Interviewer: The target is a bacterial STAS domain-containing protein.

Its sequence is: MSHIERKDGVVTMKPGVDIVASQCVGLKKEFLEIINSGEKKISIDLSETEMIDSSGIGLLISIRNSLANNGGGEIELIHLSDDLRQLFKVMRLDNHFTIR

The starting minibinder is: SNRLVELFPSILELIFDEFEEDGEDEDDLMSEEEKKNWVEDVAESLENNPDYNPKKIVKILKKLLGSPSEEHEDVFEEFREAIEELEEELEEEN

In silico complex, binder last:
């Protein structure tokens, strides 16, 4: 179940599901609504996300590009599991997203 | 080890191709320079980090290839077979 919290100029969005092909269309719509509303700083809470596949990585790149095109900053990712931290390190996604 | 350094960048290029095919607007695309720099960054990191566990990296690659589009299904399957072959080689070395 997705959840959105707005605090201190940052929108924190928790997908609440794995970021895989079957979820990407819906998640993209939610993120675009946030970006189109004018928000400039987005944090993605991955505390309930266990898996991100190739489609999910493409979604994250698309959201990053959309935010940048709307004058926003980098996407922040928080509460990654150890498995996701290793995935992101190996793929060098830490060069493309801020990982906390 | 050397096969992993060659295989991972090739899989990244496949992922980028899948991403471009699914994207219909400009925001979904990566520039050719961005893709090249990313692939080079991954290859350099793998060569320069002797602490990477090859068996764990292979398992990560298998998970990444889990959901290709129909248009890339054959190419994804070729890489899946290459990854499985590498996984078997790593198990035999133990």
């Amino acid at each position: 179940m997705s959840h959105i919290e707005r605090k201190d100029g940052v929108v924190t969005m928790k997908p609440g599901v794995d970021i895989v092909a079957s979820q990407c269309v819906g998640l993209k719509k939610e993120f675009l609504e946030i970006i189109n509303s004018g928000e400039k700083k987005i944090s993605i809470d991955l505390s309930e996300t266990e898996m991100i596949d190739s489609s999910g990585i493409g979604l994250l790149i698309s959201i990053r590009n959309s935010l940048a095109n709307n004058g926003g900053g980098e996407i922040e990712l928080i509460h990654l599991s150890d498995d996701l931290r290793q995935l992101f390190k190996v793929m060098r996604l830490d060069n493309h997203f801020t990982i906390r | 080890s050397n096969r992993l350094v060659e295989l991972f960048p090739s899989i990244l290029e496949l992922i980028f191709d899948e991403f471009e095919e699914d994207g219909e607007d400009e925001d979904d695309l990566m520039s050719e320079e961005e893709k090249k720099n990313w692939v080079e960054d991954v290859a350099e990191s793998l060569e320069n980090n002797p602490d990477y566990n090859p068996k764990k990296i292979v398992k990560i690659l298998k998970k990444l290839l889990g959901s290709p589009s129909e248009e890339h299904e054959d190419v994804f399957e070729e890489f899946r077979e290459a990854i499985e072959e590498l996984e078997e080689e790593l198990e035999e070395e133990n």

Designer: Every structure and outcome here is a computed prediction, with no binding measured.

Interviewer: What would you expect from F8Y+I15Q+W38F in the binder?

Designer: Expect much weaker binding, with no reliable placement on the target. The binder's Phe8 rests on target Val90 and Met91, and Ile15 on Ser54. Its Trp38 lies against target Ile61, Leu93 and His96 and hydrogen-bonds to the Met91 backbone, which phenylalanine cannot do. Added polarity at 8 and 15 may also hurt. The starting design remains the parent.

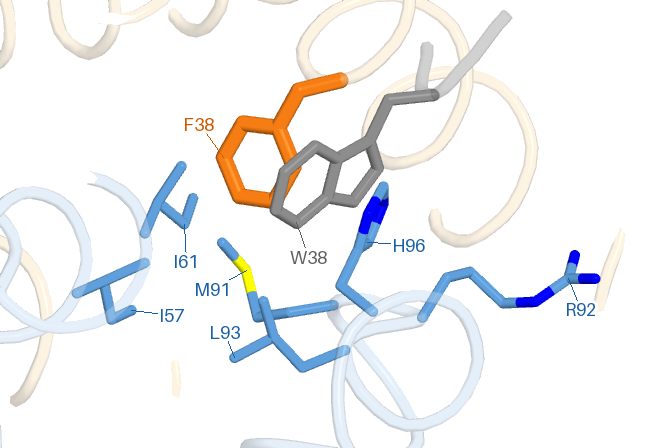
W38F, with the old side chain gray, the new one orange, and target residues including Ile61, Met91, Leu93 and His96 blue. The close-ups each come from a single predicted structure, whose polar contacts are dashed; the text follows the consensus of the predictions, so the two can differ.

Interviewer: If D28L+E34R+L64K were the only difference from the parent, would binding remain the same?

Designer: No, predicted binding drops sharply, leaving no credible complex. The binder's Asp28 and Glu34 pair with target Lys28 and Arg64, and both acids are removed. Lysine also puts a charge where binder Leu64 nestles against target Asp53 and Met91. Any of these could be responsible.

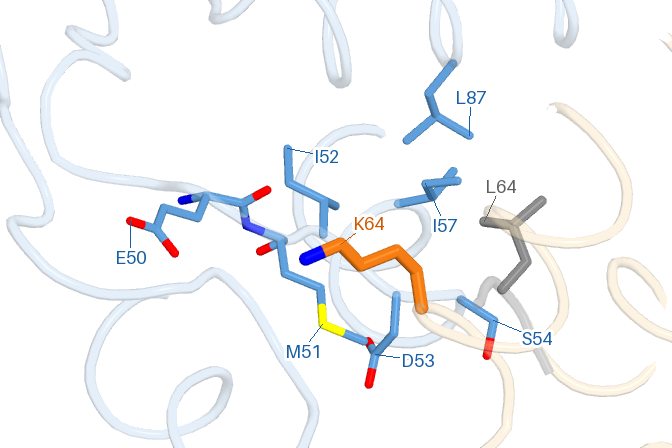
L64K, laid onto the parent's pose, near target Met51, Asp53, Ser54 and Leu87.

Interviewer: Is complex formation favoured or disfavoured by E18Q+S45N?

Designer: Favoured, in the prediction, so this becomes the parent. Binder Glu18 has no lasting contact, whereas Gln18 hydrogen-bonds to target Ser54. Binder Asn45 keeps serine's contact with target Arg92 and adds a hydrogen bond to the Lys89 backbone. Either amide may help.

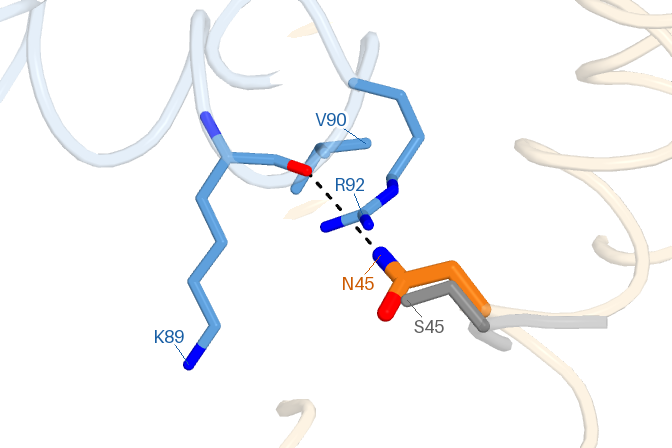
S45N beside target Lys89, Val90 and Arg92.

Interviewer: A colleague asks how D41Q+K63H compares with the parent. What is your opinion?

Designer: It is predicted to bind more poorly, so the parent stays. Binder Gln41 keeps the hydrogen bond to target Asn95 but loses the salt bridge to Arg92. Binder His63 trades a salt bridge with target Asp83 for contact with Met51. Losing charge pairs plausibly explains the decline.

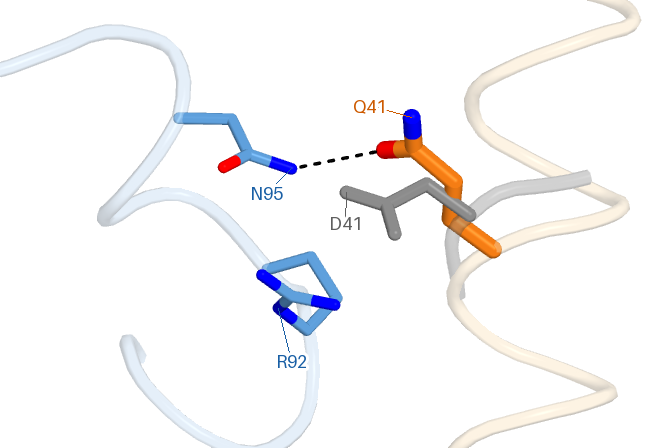
D41Q beside target Arg92 and Asn95.

Interviewer: Predict the outcome of H72F+E93A on complex formation.

Designer: It is predicted to be favoured, and both mutations carry forward. Neither position steadily touches the target before or after, and binder Asn45 loses its bond to target Lys89. The contacts don't explain this gain.

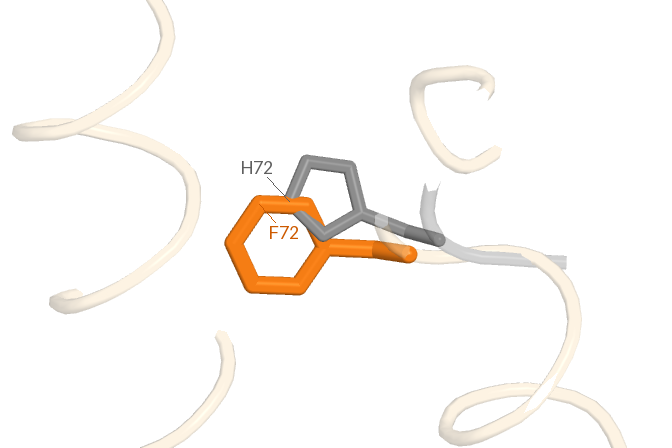
H72F, with no target residue close enough to draw.

Interviewer: Is I57F+F76V an improvement over the parent?

Designer: No, it's a large predicted step backward. Binder Phe57 touches target Val90 as isoleucine does, but Val76 loses phenylalanine's contact with target Ser54. Binder Glu34 also loses its salt bridge. Redistributing bulk between the third and fourth helices may shift how the binder sits.

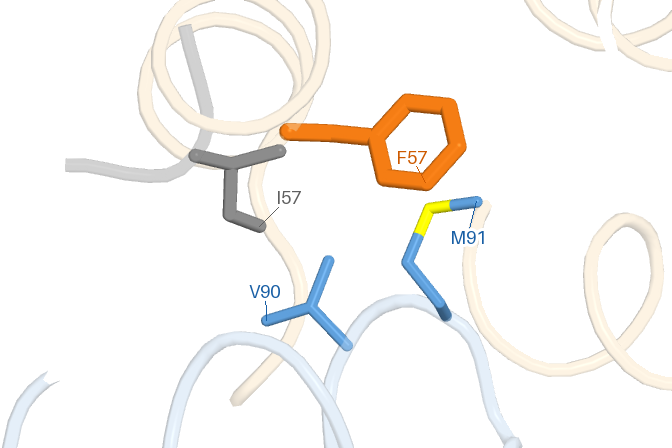
I57F beside target Val90 and Met91.

Interviewer: What would you expect from F19Y+D27G+D28H?

Designer: Expect weaker binding. Binder Tyr19 keeps the ring's contacts with target Gly58, Ile61 and Ser62, so suspicion falls on the loop. Glycine abandons the hydrogen bonds from position 27 to target Asn65, Ser66 and Asn69. Histidine takes over those partners but gives up aspartate's links to target Lys28 and Ser62.

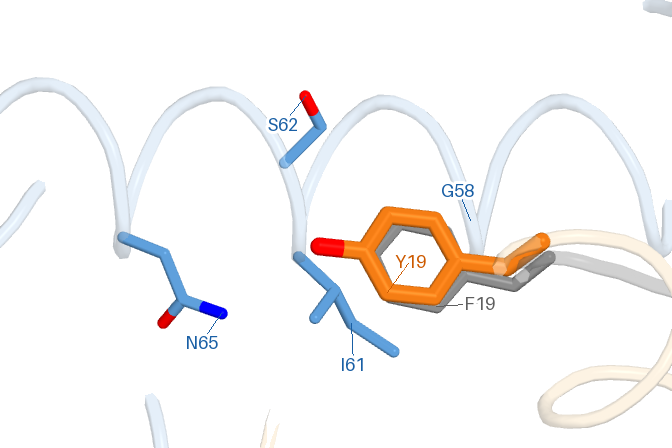
F19Y beside target Gly58, Ile61, Ser62 and Asn65.

Interviewer: With I11V+D51E+S67N as the only difference, would binding remain the same?

Designer: No, it is predicted to increase, giving a new parent. Binder Ser67 only grazes the target, while Asn67 hydrogen-bonds to target Asp53, a good acceptor for an amide. Binder Asn45 also gains bonds to the target backbone at Lys89 and Val90. Positions 11 and 51 make no steady contact either way, though they could contribute indirectly.

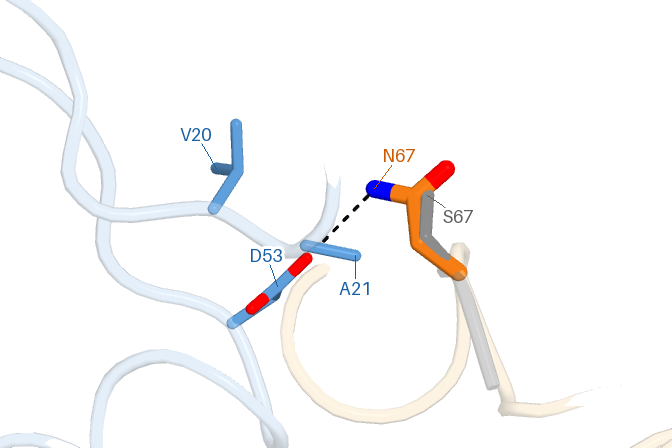
S67N beside target Val20, Ala21 and Asp53.

Interviewer: Does V5G+Y52I favour or disfavour the complex?

Designer: The prediction disfavours it. The binder's Tyr52 reaches from a loop onto target Lys89 and Val90, whereas isoleucine only brushes Gln86 and Val90. Binder position 5 has no steady contact, but glycine could loosen the first helix.

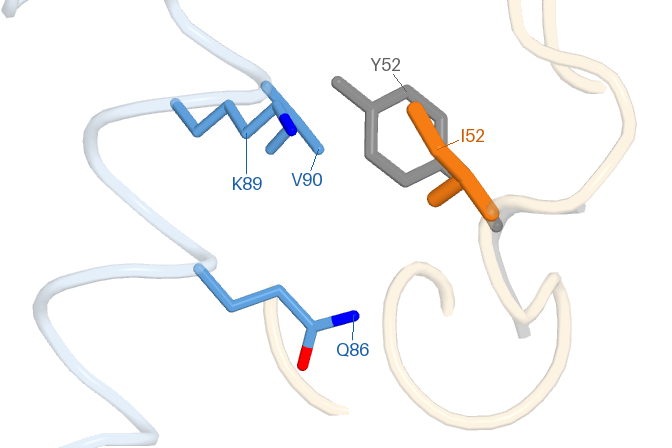
Y52I beside target Gln86, Lys89 and Val90.

Interviewer: My colleague also asks about G23D+Y52I+E92A. How does it compare?

Designer: Its predicted binding is far poorer. Binder Ile52 again hardly reaches target Val90. Binder Asp23 gains a salt bridge to target Lys28, but nearby Asp27 loses its bonds to target Asn65 and Ser66, perhaps because replacing glycine reshapes the loop. Binder position 92 stays out of contact.

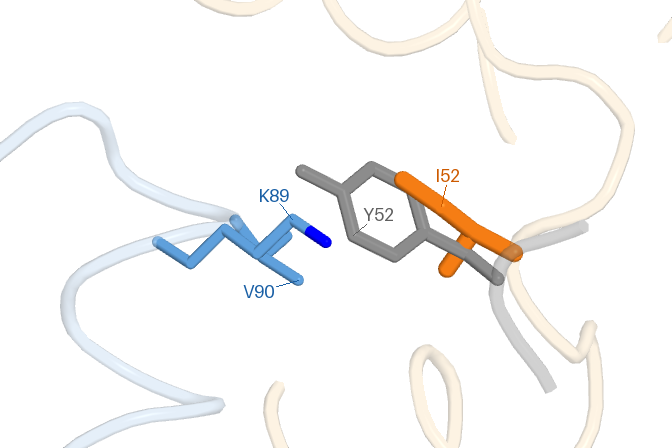
Y52I beside target Lys89 and Val90.

Interviewer: Predict the effect of E34D+L64I.

Designer: Complex formation is predicted to be disfavoured. Binder Asp34 keeps the charge but seems too short to reach target Arg64. Binder Ile64 retains the backbone-to-backbone bond with target Ser54, yet leans on Leu87 in place of Asp53, and binder Asn67 loses its hydrogen bond. Even conservative swaps can alter reach and shape.

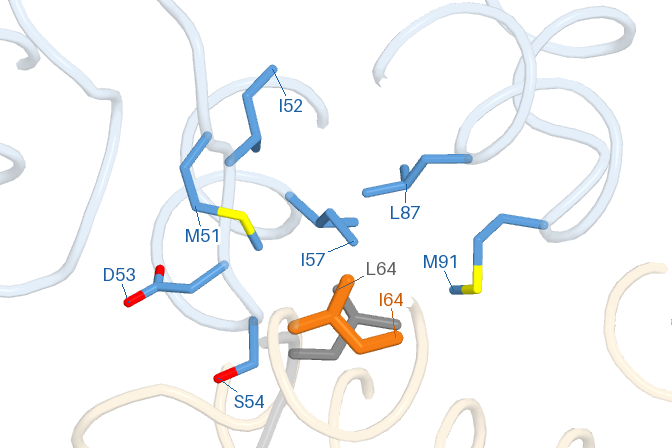
L64I beside target Asp53, Ser54, Leu87 and Met91.

Interviewer: Is F19Q+I60Q+K63Y an improvement?

Designer: No, modelled binding falls a long way. Binder Gln19 hydrogen-bonds to the target's Gly58 backbone but leaves Ser62. Binder Gln60 stays on target Leu87, exchanging Gln86 for Met51 and Asp83, while binder Tyr63 keeps lysine's contact with Met51. Two polar amides probably suit these greasy patches poorly.

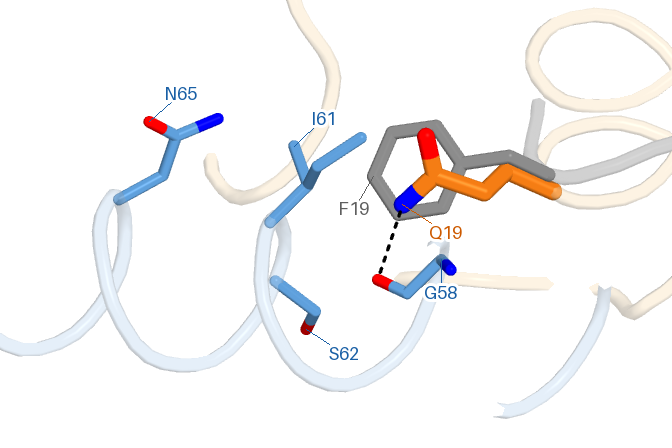
F19Q beside target Gly58, Ile61, Ser62 and Asn65.

Interviewer: What would you expect from K56N+L64K?

Designer: Expect far weaker binding, with no dependable docking. In the parent, Lys56 touches target Gln86, and Leu64 sits against target Asp53 and Met91. Both rounds containing L64K lose the pose, suggesting that this site resists a buried charge, though neither isolates the mutation.

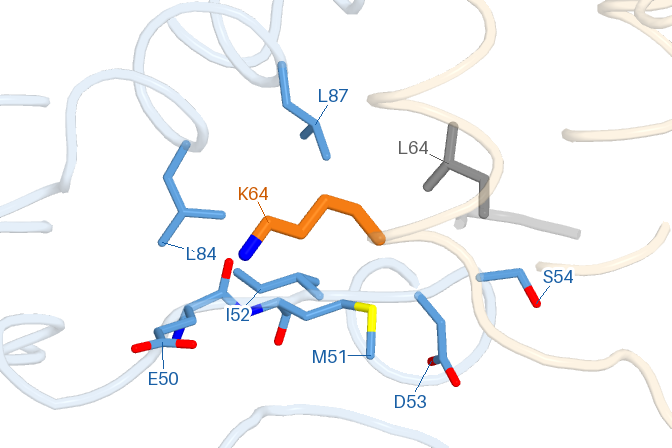
L64K, laid onto the parent's pose, near target Met51, Asp53, Ser54 and Leu87.

Interviewer: If only E34W+N45S changed, would binding hold steady?

Designer: No, it is predicted to decrease greatly. Binder Trp34 finds target Ile61 and His96 but sacrifices the Arg64 salt bridge. Binder Ser45 still touches target Arg92, without asparagine's backbone bonds to Lys89 and Val90. The new packing apparently cannot replace those polar links.

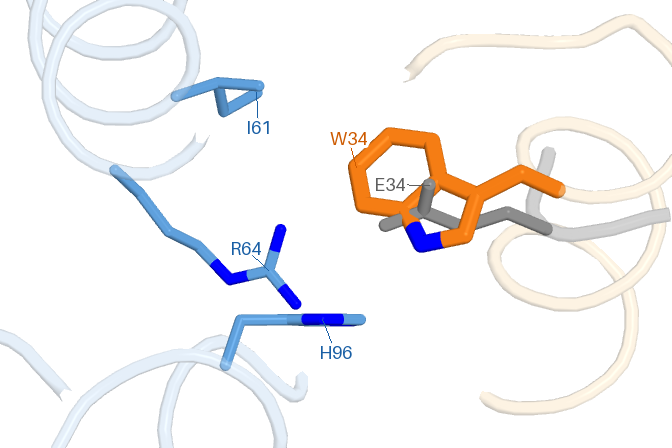
E34W beside target Ile61, Arg64 and His96.

Interviewer: Is the complex favoured or disfavoured by L12W+D25E+K56T?

Designer: Strongly disfavoured, as computed. Binder Trp12 engages target Met91 more than leucine does, Thr56 keeps contact with target Gln86, and position 25 remains unengaged. However, binder Ile15, Phe16 and Phe19 each lose a contact, so the bulky tryptophan may displace the first helix.

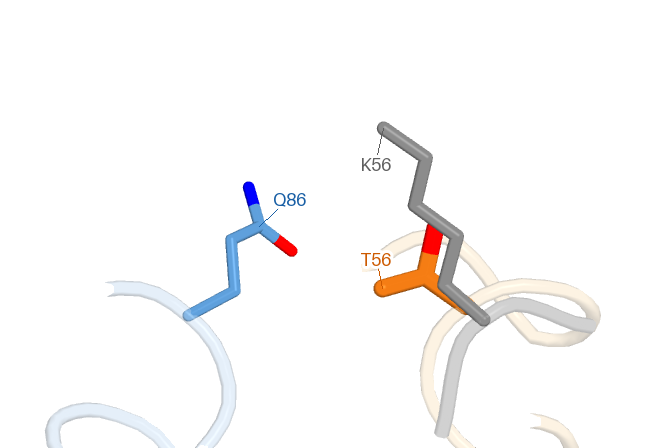
K56T beside target Gln86.

Interviewer: What would you tell my colleague about S10A+F19I+L46A?

Designer: It is predicted to bind more strongly and becomes the parent. Binder Ile19 keeps only target Gly58 of the ring's partners, neither alanine makes steady contact, and Leu46's faint touch on target Val90 goes. Meanwhile binder Val11 and Leu12 settle onto target Met91, and binder Glu51 pairs with target Lys89. The helices may seat better, but no single mutation can take credit.

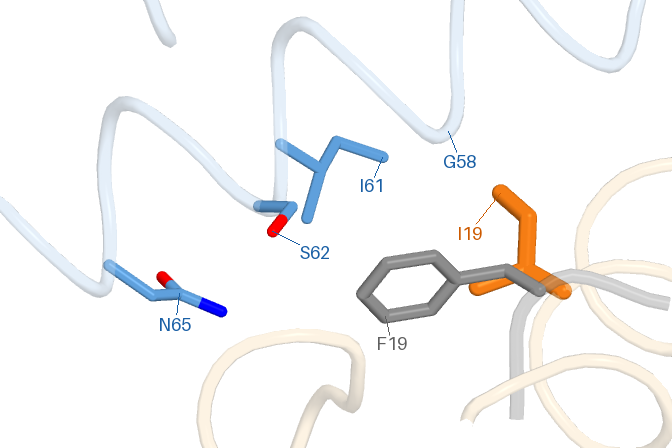
F19I beside target Gly58, Ile61, Ser62 and Asn65.

Interviewer: Predict the outcome of F16M+I19L+E51D.

Designer: Complex formation is predicted to be strongly disfavoured, so the parent stays. Binder Leu19 adds contact with target Ile61, while Met16 loses phenylalanine's light touch there. Binder Asp51 loses the salt bridge to target Lys89, probably through shorter reach. Earlier parents tolerate Asp51, however, so that may be only part of the cause.

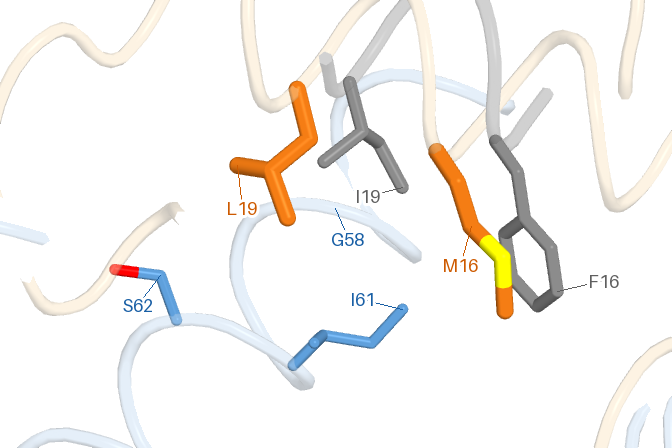
I19L and F16M beside target Gly58, Ile61 and Ser62.

Interviewer: Which design is best overall?

Designer: The one carrying S10A+I11V+E18Q+F19I+S45N+L46A+D51E+S67N+H72F+E93A. It is predicted to be far better than the start, with a confidently modelled interface.

Its sequence is: SNRLVELFPAVLELIFDQIEEDGEDEDDLMSEEEKKNWVEDVAENAENNPEYNPKKIVKILKKLLGNPSEEFEDVFEEFREAIEELEEELEEAN

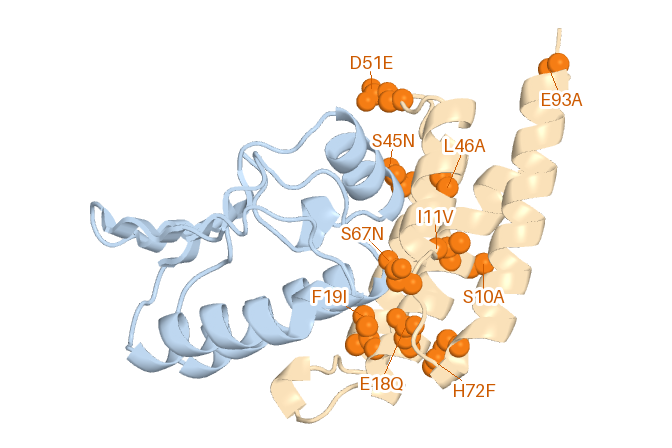
The final complex, with the target pale blue, the binder pale orange and side chains that differ from the start as orange spheres.

Interviewer: What does this target want from a binder?

Designer: The predictions favour a hydrophobic centre. Binder Phe8, Val11, Leu12, Val42, Tyr52 and Ile57 cover the target's Val90 and Met91 patch. Binder Trp38 combines broad packing with a hydrogen bond, Ile60 and Leu64 meet target Leu87, and Ile15 and Phe76 meet target Ser54. At binder position 19, isoleucine can stand in for a ring.

Around that centre, they favour acids with enough reach: binder Asp28, Glu34, Asp41 and Glu51 facing target Lys28, Arg64, Arg92 and Lys89, respectively. The binder's amides Gln18, Asn45 and Asn67 bond to target Ser54, the Lys89 backbone and Asp53, while binder Asp27 holds its loop against target Asn65, Ser66 and Asn69.

Because the mutations come in groups, individual preferences remain inferences. Still, the predictions argue against lysine at binder position 64, polar replacements in the hydrophobic centre, shortened or neutralised salt-bridging acids, extra bulk at 12 or 57, and losing the rings at 52 or 76.